User: The target is a bacterial GAF-domain containing protein.

Target sequence: MHTFHIHATDKAGIYQEILPQIQSLIEDETNLIANLANITAVLKEAFGWFWVGFYLVDTDKKQLVLGPFQGPLACTRIPYGRGVCGQSWAQEIPIVVEDVNTHPDHIACSSLSQSEIVVPVFNLRHQVIAVLDVDADKTAQFDDIDAEYLGKLAQIITTQHG

Starting minibinder: MEMEMIVRDNDTDEVLARYTRDVTRDNAEAAFDEFFKLARLIGSGPMIMYAIGDDSWRLKFLDDDDDDDDDADFYIEIRLRDDN

The two are predicted to dock like this:
């Protein structure tokens, strides 16, 4: 049984504390879905985000399929290149949306989402296998700090499951 | 329509370089991809995209080396404009 310890109150400090604990949590589990589920639970506990989850690449259908998440109901399928998640998959980079109401290709799975960050997860051959999607119910909640540390989290997943 | 890629100084927002392409609905995606590739070539470190409007994007670079050979830290804007 794992217990997480979070003492920092600033965003960067929280990331710095939880990332090593996440790495330890997942290193002995070989099932990707199990590890992604636990990761969303840790992130929800640490940050209290409105929604946090993974979408998994289905290469045959060229779409993202809803994986483990925390928060309200979400879209189950997102086409390649559509929405912030599809764009992060296609462009292979993190995307920050400061205000979803100004972004025309935002797929509105919840009317309460106001800002979003999406970070791609790669296998060892640099192919996107998933995206990590985080939504907040306030604008401008994500920045370079989130992109940096969620990128490092994605690399931890890559190392374990790539 | 015209797609622009603008390189700006992080501190002053002054334009350091400007690239333009005439585009149509059919080729705007390809033009964006060309500018995106150029952005990867001239920047260093991991790149982040900010979606900041209907037809505009900002690209920023993590871990930009303050000791590098370039004269200034920069960010990149890509935007789609109507010809007027």
């Amino acid at each position: 049984m794992h217990t997480f310890h979070i003492h920092a109150t600033d965003k960067a400090g929280i990331y710095q504390e939880i990332l090593p604990q996440i790495q330890s949590l997942i290193e002995d589990e070989t099932n990707l879905i199990a590890n992604l589920a636990n990761i969303t639970a840790v992130l929800k506990e640490a940050f209290g985000w409105f929604w946090v989850g993974f979408y998994l690449v289905d290469t045959d259908k060229k779409q993202l399929v809803l994986g483990p998440f925390q928060g309200p109901l979400a879209c189950t399928r997102i086409p390649y290149g559509r929405g912030v998640c599809g764009q992060s998959w296609a462009q292979e980079i993190p995307i920050v949306v400061e205000d979803v109401n100004t972004h025309p290709d935002h797929i509105a799975c919840s009317s309460l989402s106001q800002s979003e960050i999406v970070v791609p997860v790669f296998n060892l051959r640099h192919q996107v296998i998933a995206v990590l999607d985080v939504d907040a119910d306030k604008t401008a909640q994500f920045d370079d700090i989130d992109a940096e540390y969620l990128g490092k989290l994605a690399q931890i997943i890559t190392t374990q499951h790539g | 329509m015209e797609m622009e890629m603008i390189v700006r100084d992080n501190d002053t927002d002054e334009v350091l370089a400007r690239y333009t392409r005439d585009v149509t609905r059919d080729n705007a995606e390809a033009a964006f991809d060309e500018f995106f590739k150029l952005a990867r070539l001239i920047g260093s470190g991991p790149m982040i995209m900010y979606a900041i409007g209907d037809d505009s994007w900002r690209l920023k670079f993590l871990d930009d080396d303050d000791d590098d050979d370039d004269d200034a830290d920069f960010y990149i804007e890509i935007r789609l404009r109507d010809d007027n």

Expert: All structures and binding effects discussed here are model predictions rather than experimental measurements.

User: What happens with Ile48 to Val, in the binder's third strand?

Expert: It is favored by the calculation and becomes the current lead. Ile48 packs against the target's Pro94, Asp144 and Ala147. Valine gives up Asp144, while binder Leu62 gains contact with Ala147. The smaller side chain may let its neighbor settle closer.

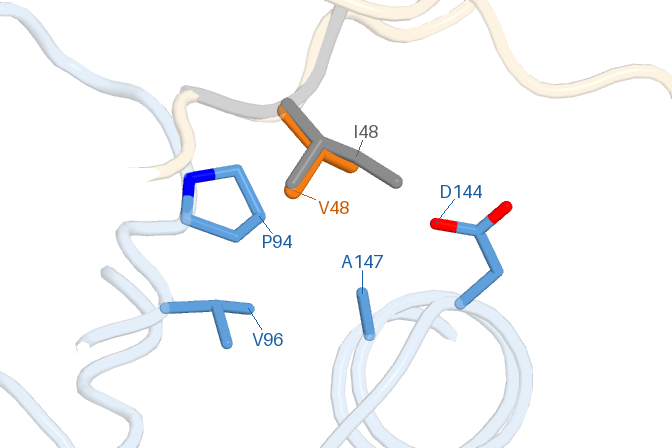
Ile48 to Val beside target Pro94, Val96, Asp144 and Ala147, with the old side chain gray, the new one orange and target residues blue. Throughout, dashed lines are the polar contacts of just the one model drawn; a bond that most other predictions lack is treated as absent in the text.

User: What about Phe36 to Tyr, Val48 to His, Lys60 to Glu and Asp64 to Glu together?

Expert: This candidate is strongly disfavored, and no reliable complex is predicted. Glu60 would replace a salt bridge to target Asp144 with like charges, and His48 would put a bulky polar ring against target Pro94 and Ala147. Both could hurt, but neither is tested alone.

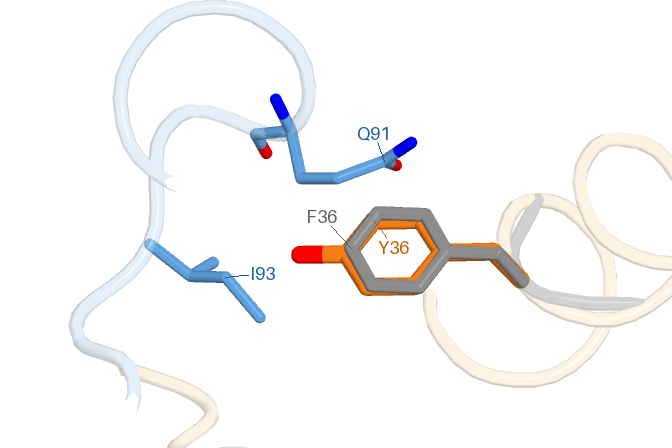
Phe36 to Tyr near target Gln91 and Ile93, with the variant laid onto the earlier pose.

User: And Asp64 to Val, in a binder loop?

Expert: The calculation is essentially indifferent, so the current lead stays. Asp64 forms a salt bridge with target Lys152 but also lies near the negative Glu148. Valine makes no steady contact, so losing an attraction and a repulsion may cancel out.

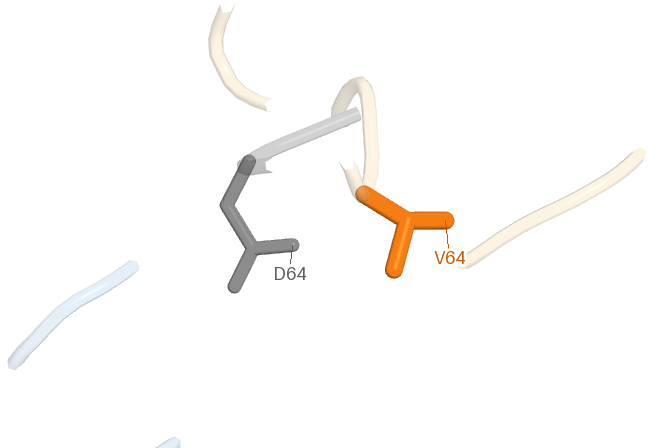
Asp64 to Val, with the old binder laid onto the new pose and no target residue close enough to draw.

User: How does Tyr50 to Gln fare, in the third strand?

Expert: It is computed to be unfavorable and is dropped. Tyrosine lies against target Val96 and Glu98 and hydrogen-bonds to the side chain and backbone of Asp144. Glutamine only grazes the first two and loses those bonds, probably lacking the ring's breadth and reach.

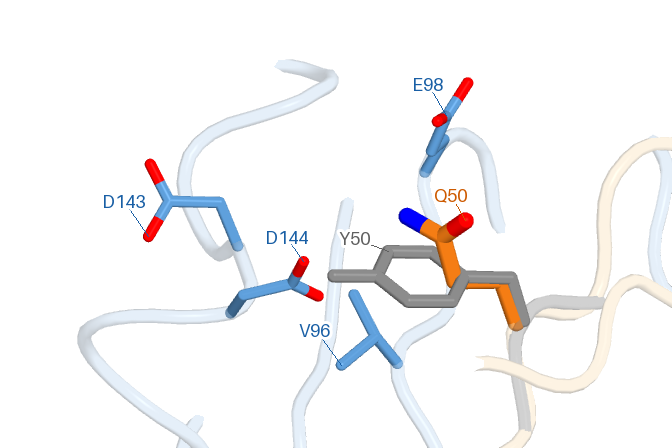
Tyr50 to Gln among target Val96, Glu98, Asp143 and Asp144.

User: What does Glu29 to Phe do in the binder's first helix?

Expert: The calculation favors it, and it joins the current lead. Glutamate has no lasting contact, whereas phenylalanine rests on target Gly81, Ala90 and Gln91. Binder Phe32 also gains packing on Gln91, and Lys60 on Asp144. The ring plausibly covers a surface whose small residues leave it room.

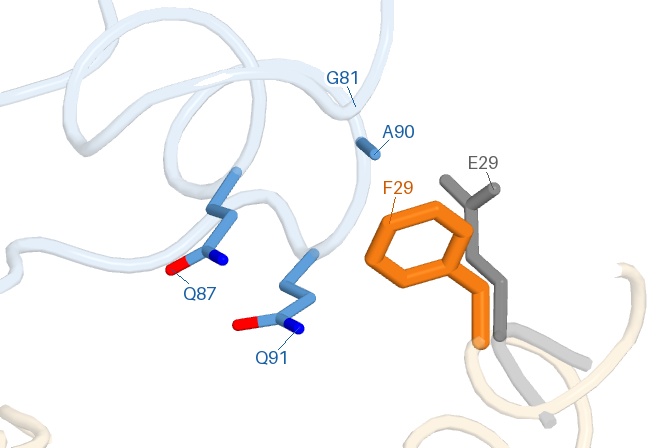
Glu29 to Phe near target Gly81, Gln87, Ala90 and Gln91, with the old binder laid onto the new pose.

User: Suppose we combine Met49 to Asn, Ile52 to Glu, Lys60 to Ala and Leu62 to Lys?

Expert: The combination is computed to be highly unfavorable, with no trustworthy pose. In the current lead, Met49 covers target Ile93 and Ile95, Lys60 pairs with Asp144, and Leu62 lies along Asp144, Ala147 and Glu148. Removing hydrophobic side chains and a salt bridge together probably costs too much, though the individual shares are unknown.

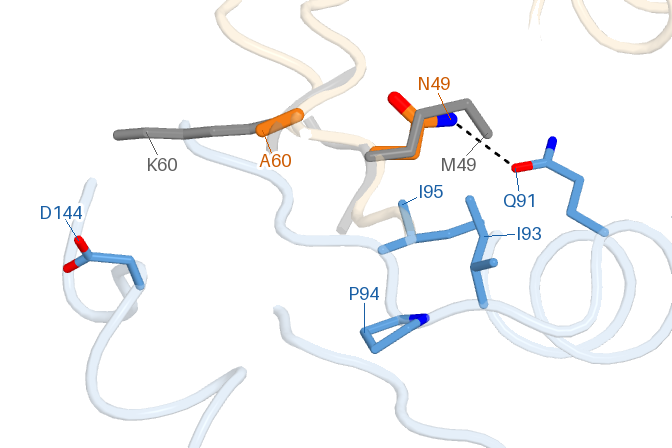
Met49 to Asn and Lys60 to Ala, with target Gln91, Ile93, Pro94, Ile95 and Asp144.

User: What about Met47 to Pro, in the third strand?

Expert: The calculation strongly disfavors it, so methionine stays. Both residues touch target Ile93, but binder Phe29 loses Ala90 and Lys60 loses its packing on Asp144. Proline restricts the backbone and lacks an amide hydrogen, so it may distort the strand that pairs with the target.

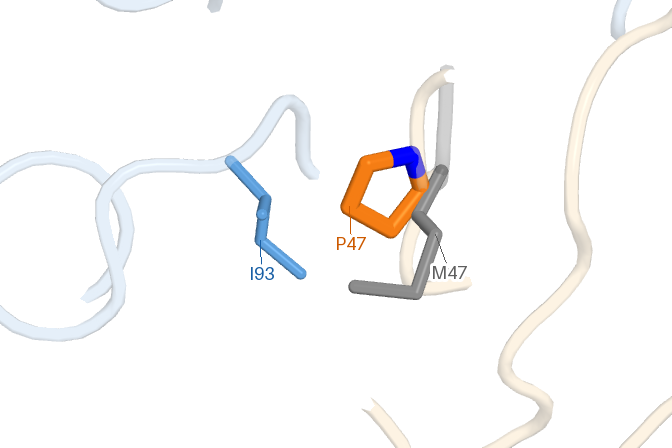
Met47 to Pro beside target Ile93.

User: And Gly53 to Ser, farther along that strand?

Expert: This replacement is computed to be favorable and is carried forward. The contacts do not explain why: both residues just brush target Thr102 and His103, and binder Phe29 loses Ala90. Serine may steady the strand, being less flexible than glycine.

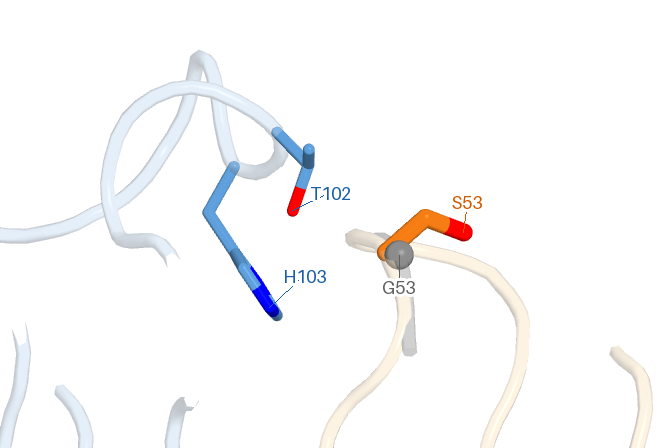
Gly53 to Ser near target Thr102 and His103.

User: How does Pro46 to Met do, in the loop before that strand?

Expert: It is disfavored by the calculation and set aside. Proline makes no steady contact. Methionine reaches target Ala147 and Glu148, but binder Leu62 loses those same partners, suggesting that the newcomer merely displaces a useful neighbor.

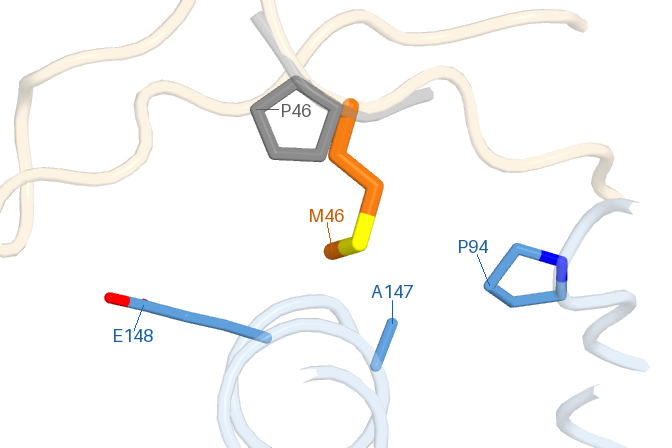
Pro46 to Met near target Pro94, Ala147 and Glu148.

User: What about Lys60 to Arg, in the binder's fourth strand?

Expert: The computed outcome barely changes, and lysine is kept. Arginine preserves the salt bridge to target Asp144 and adds packing against it. Either positive side chain appears sufficient.

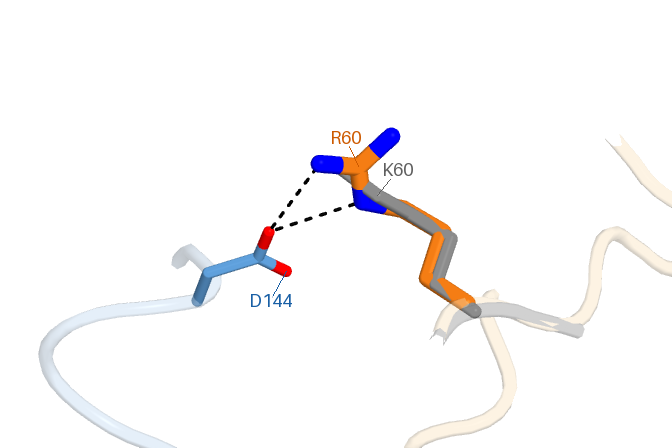
Lys60 to Arg beside target Asp144.

User: And Phe32 to Tyr, in the first helix?

Expert: That is computed to be unfavorable, so Phe32 remains. Tyrosine keeps the packing on target Gln91 and adds a hydrogen bond to it, while binder Asp65 gains a salt bridge with Lys152. However, binder Ala51 loses its backbone hydrogen bond to His103. Accommodating the hydroxyl may shift the binder at the strand's expense.

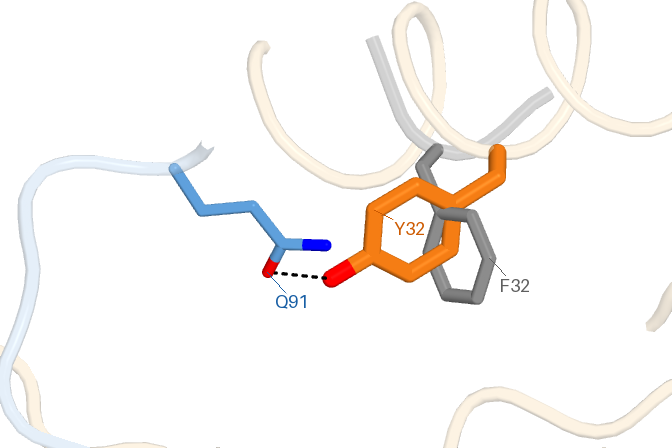
Phe32 to Tyr beside target Gln91, with the old binder laid onto the new pose.

User: What happens with Ser53 to Arg?

Expert: The calculation disfavors it, and serine stays. Arginine, like serine, hardly meets target Thr102 and His103. Binder Ala51 trades its hydrogen bond to His103 for packing, Asp54 loses its packing on His103, and Phe32 loses Gln91. The long side chain seems to unsettle other contacts while adding nothing itself.

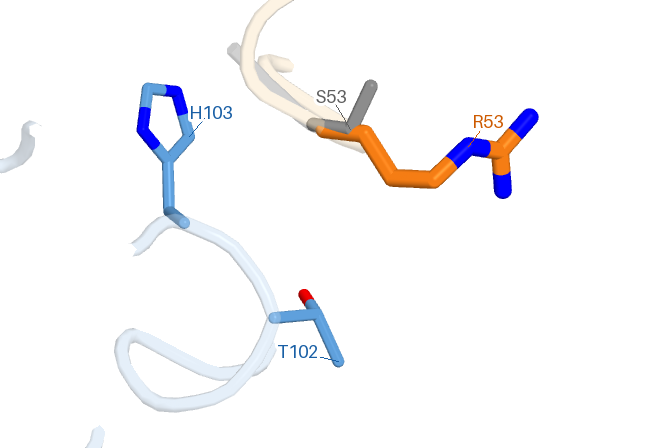
Ser53 to Arg near target Thr102 and His103.

User: What about Asp33 to Thr, Phe36 to Val, Leu59 to Ile and Asp63 to Asn together?

Expert: This candidate is favored by the calculation and becomes the current lead. In the helix, Thr33 hydrogen-bonds to target Gln91, which aspartate only grazes. Val36 keeps Gln91 but releases Ile93, now packed against Ile59 of the fourth strand. Asn63 loses a faint contact with target Glu148. Binder Phe29 gains Tyr80 and Ala90, and Arg40 bonds to the Gln91 backbone. The helix may sit more snugly, but no single replacement can take the credit.

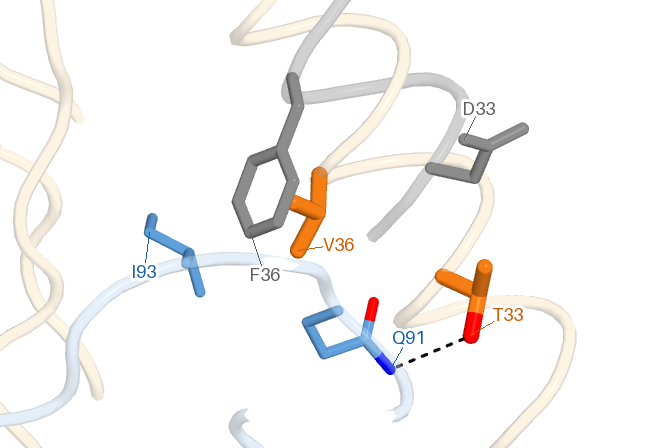
Phe36 to Val and Asp33 to Thr, with target Gln91 and Ile93.

User: How about Val48 to Lys, Tyr50 to Lys, Ile59 to Leu and Lys60 to Arg?

Expert: Together they are computed to be very unfavorable, and no dependable pose emerges. Arg60 is tolerated alone and Leu59 appears in earlier leads, so suspicion falls on the new lysines. They would put charge against target Pro94, Ala147 and Val96 and remove tyrosine's hydrogen bonds to Asp144.

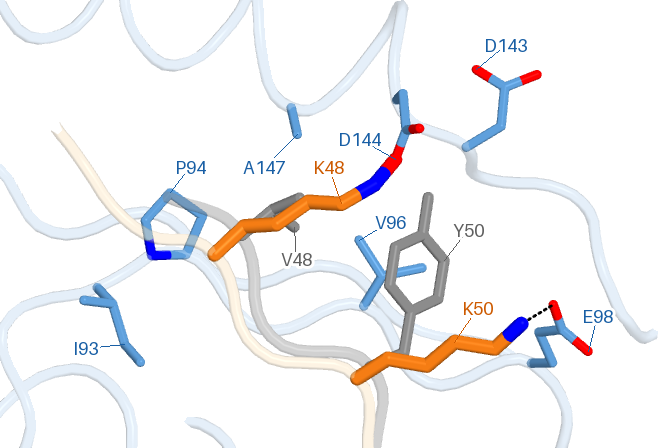
Tyr50 to Lys and Val48 to Lys, with target Ile93, Pro94, Val96, Glu98, Asp143, Asp144 and Ala147.

User: And Lys60 to Arg alone, on this current lead?

Expert: It is again computed to be about neutral and is not adopted. Both side chains pack on target Asp144 and form the salt bridge. Binder Ile59 loses Ile93, with little apparent cost.

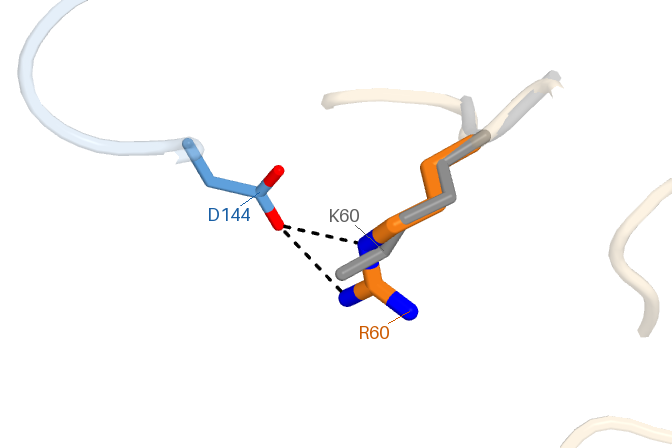
Lys60 to Arg next to target Asp144.

User: What does Asp54 to Arg do, in the loop after the third strand?

Expert: The calculation shows no real preference, so aspartate stays. It lies against target His103, Pro104 and Asp105 and hydrogen-bonds to the Asp105 backbone, despite their like charges. Arginine retains only Pro104. Relief from repulsion may offset the lost contacts.

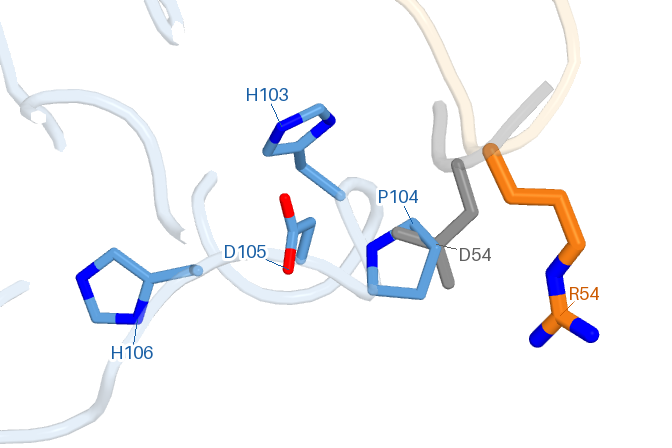
Asp54 to Arg near target His103, Pro104, Asp105 and His106.

User: What about Val36 to Ala, Met47 to Glu, Ala51 to Leu and Leu62 to Phe?

Expert: The set is heavily disfavored by the calculation and is discarded. Leu51 adds packing on target Ile95 and Val97, binder Ser53 gains a backbone bond to His103, and Phe62 keeps leucine's partners. But Ala36 scarcely reaches Gln91, and Glu47 puts a charge against hydrophobic Ile93. Binder Ile59 loses Ile93, and Arg40 loses its bond to the Glu92 backbone. Weakening this patch may outweigh the gains, though the replacements cannot be separated.

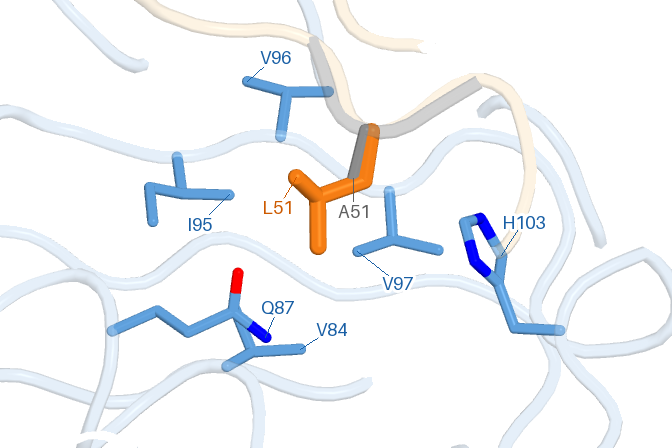
Ala51 to Leu among target Val84, Gln87, Ile95, Val96, Val97 and His103.

User: And Leu41 to Glu, in the first helix?

Expert: The computed result is practically unchanged, and leucine is kept. Neither residue makes steady contact with the target, which likely explains the indifference.

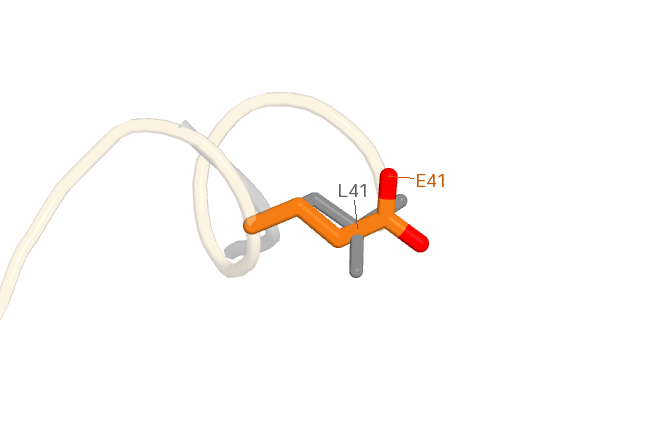
Leu41 to Glu, with no target residue close enough to draw.

User: Which design comes out best, and what does this target want?

Expert: The best carries Glu29 to Phe, Asp33 to Thr, Phe36 to Val, Ile48 to Val, Gly53 to Ser, Leu59 to Ile and Asp63 to Asn. It is strongly favored over the start, with a confidently predicted interface.

Final sequence: MEMEMIVRDNDTDEVLARYTRDVTRDNAFAAFTEFVKLARLIGSGPMVMYAISDDSWRIKFLNDDDDDDDDADFYIEIRLRDDN

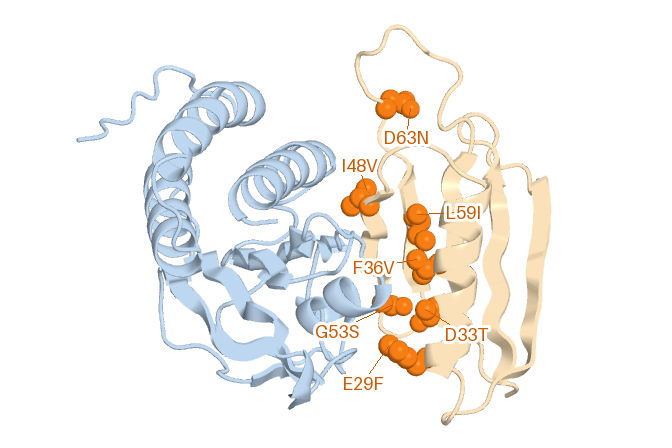
The final complex, with the target pale blue, the binder pale orange and side chains that differ from the start as orange spheres.

The predictions favor a binder strand paired with the target's backbone, through Met49 and Ala51 to target Pro94 and Val96. Along it they favor hydrophobic Met47 and Met49 over target Ile93 and Ile95, compact Val48 against Pro94 and Ala147, Tyr50 reaching Asp144, and a small serine at 53. Nearby, binder position 60 suits lysine or arginine facing target Asp144, and Leu62 covers Ala147 and Glu148.

On the binder's helix, they favor an aromatic ring at 29 over target Tyr80, Gly81 and Ala90, with Phe32, Thr33, Val36 and Arg40 gathered around Gln91. Binder positions 41, 54 and 64 tolerate the replacements tried.

The predictions argue against proline in the pairing strand, losing the ring at 50, arginine at 53 and, less certainly, charges on the hydrophobic contacts. They also disfavor new contacts that come at the cost of existing ones, as with methionine at 46 or tyrosine at 32.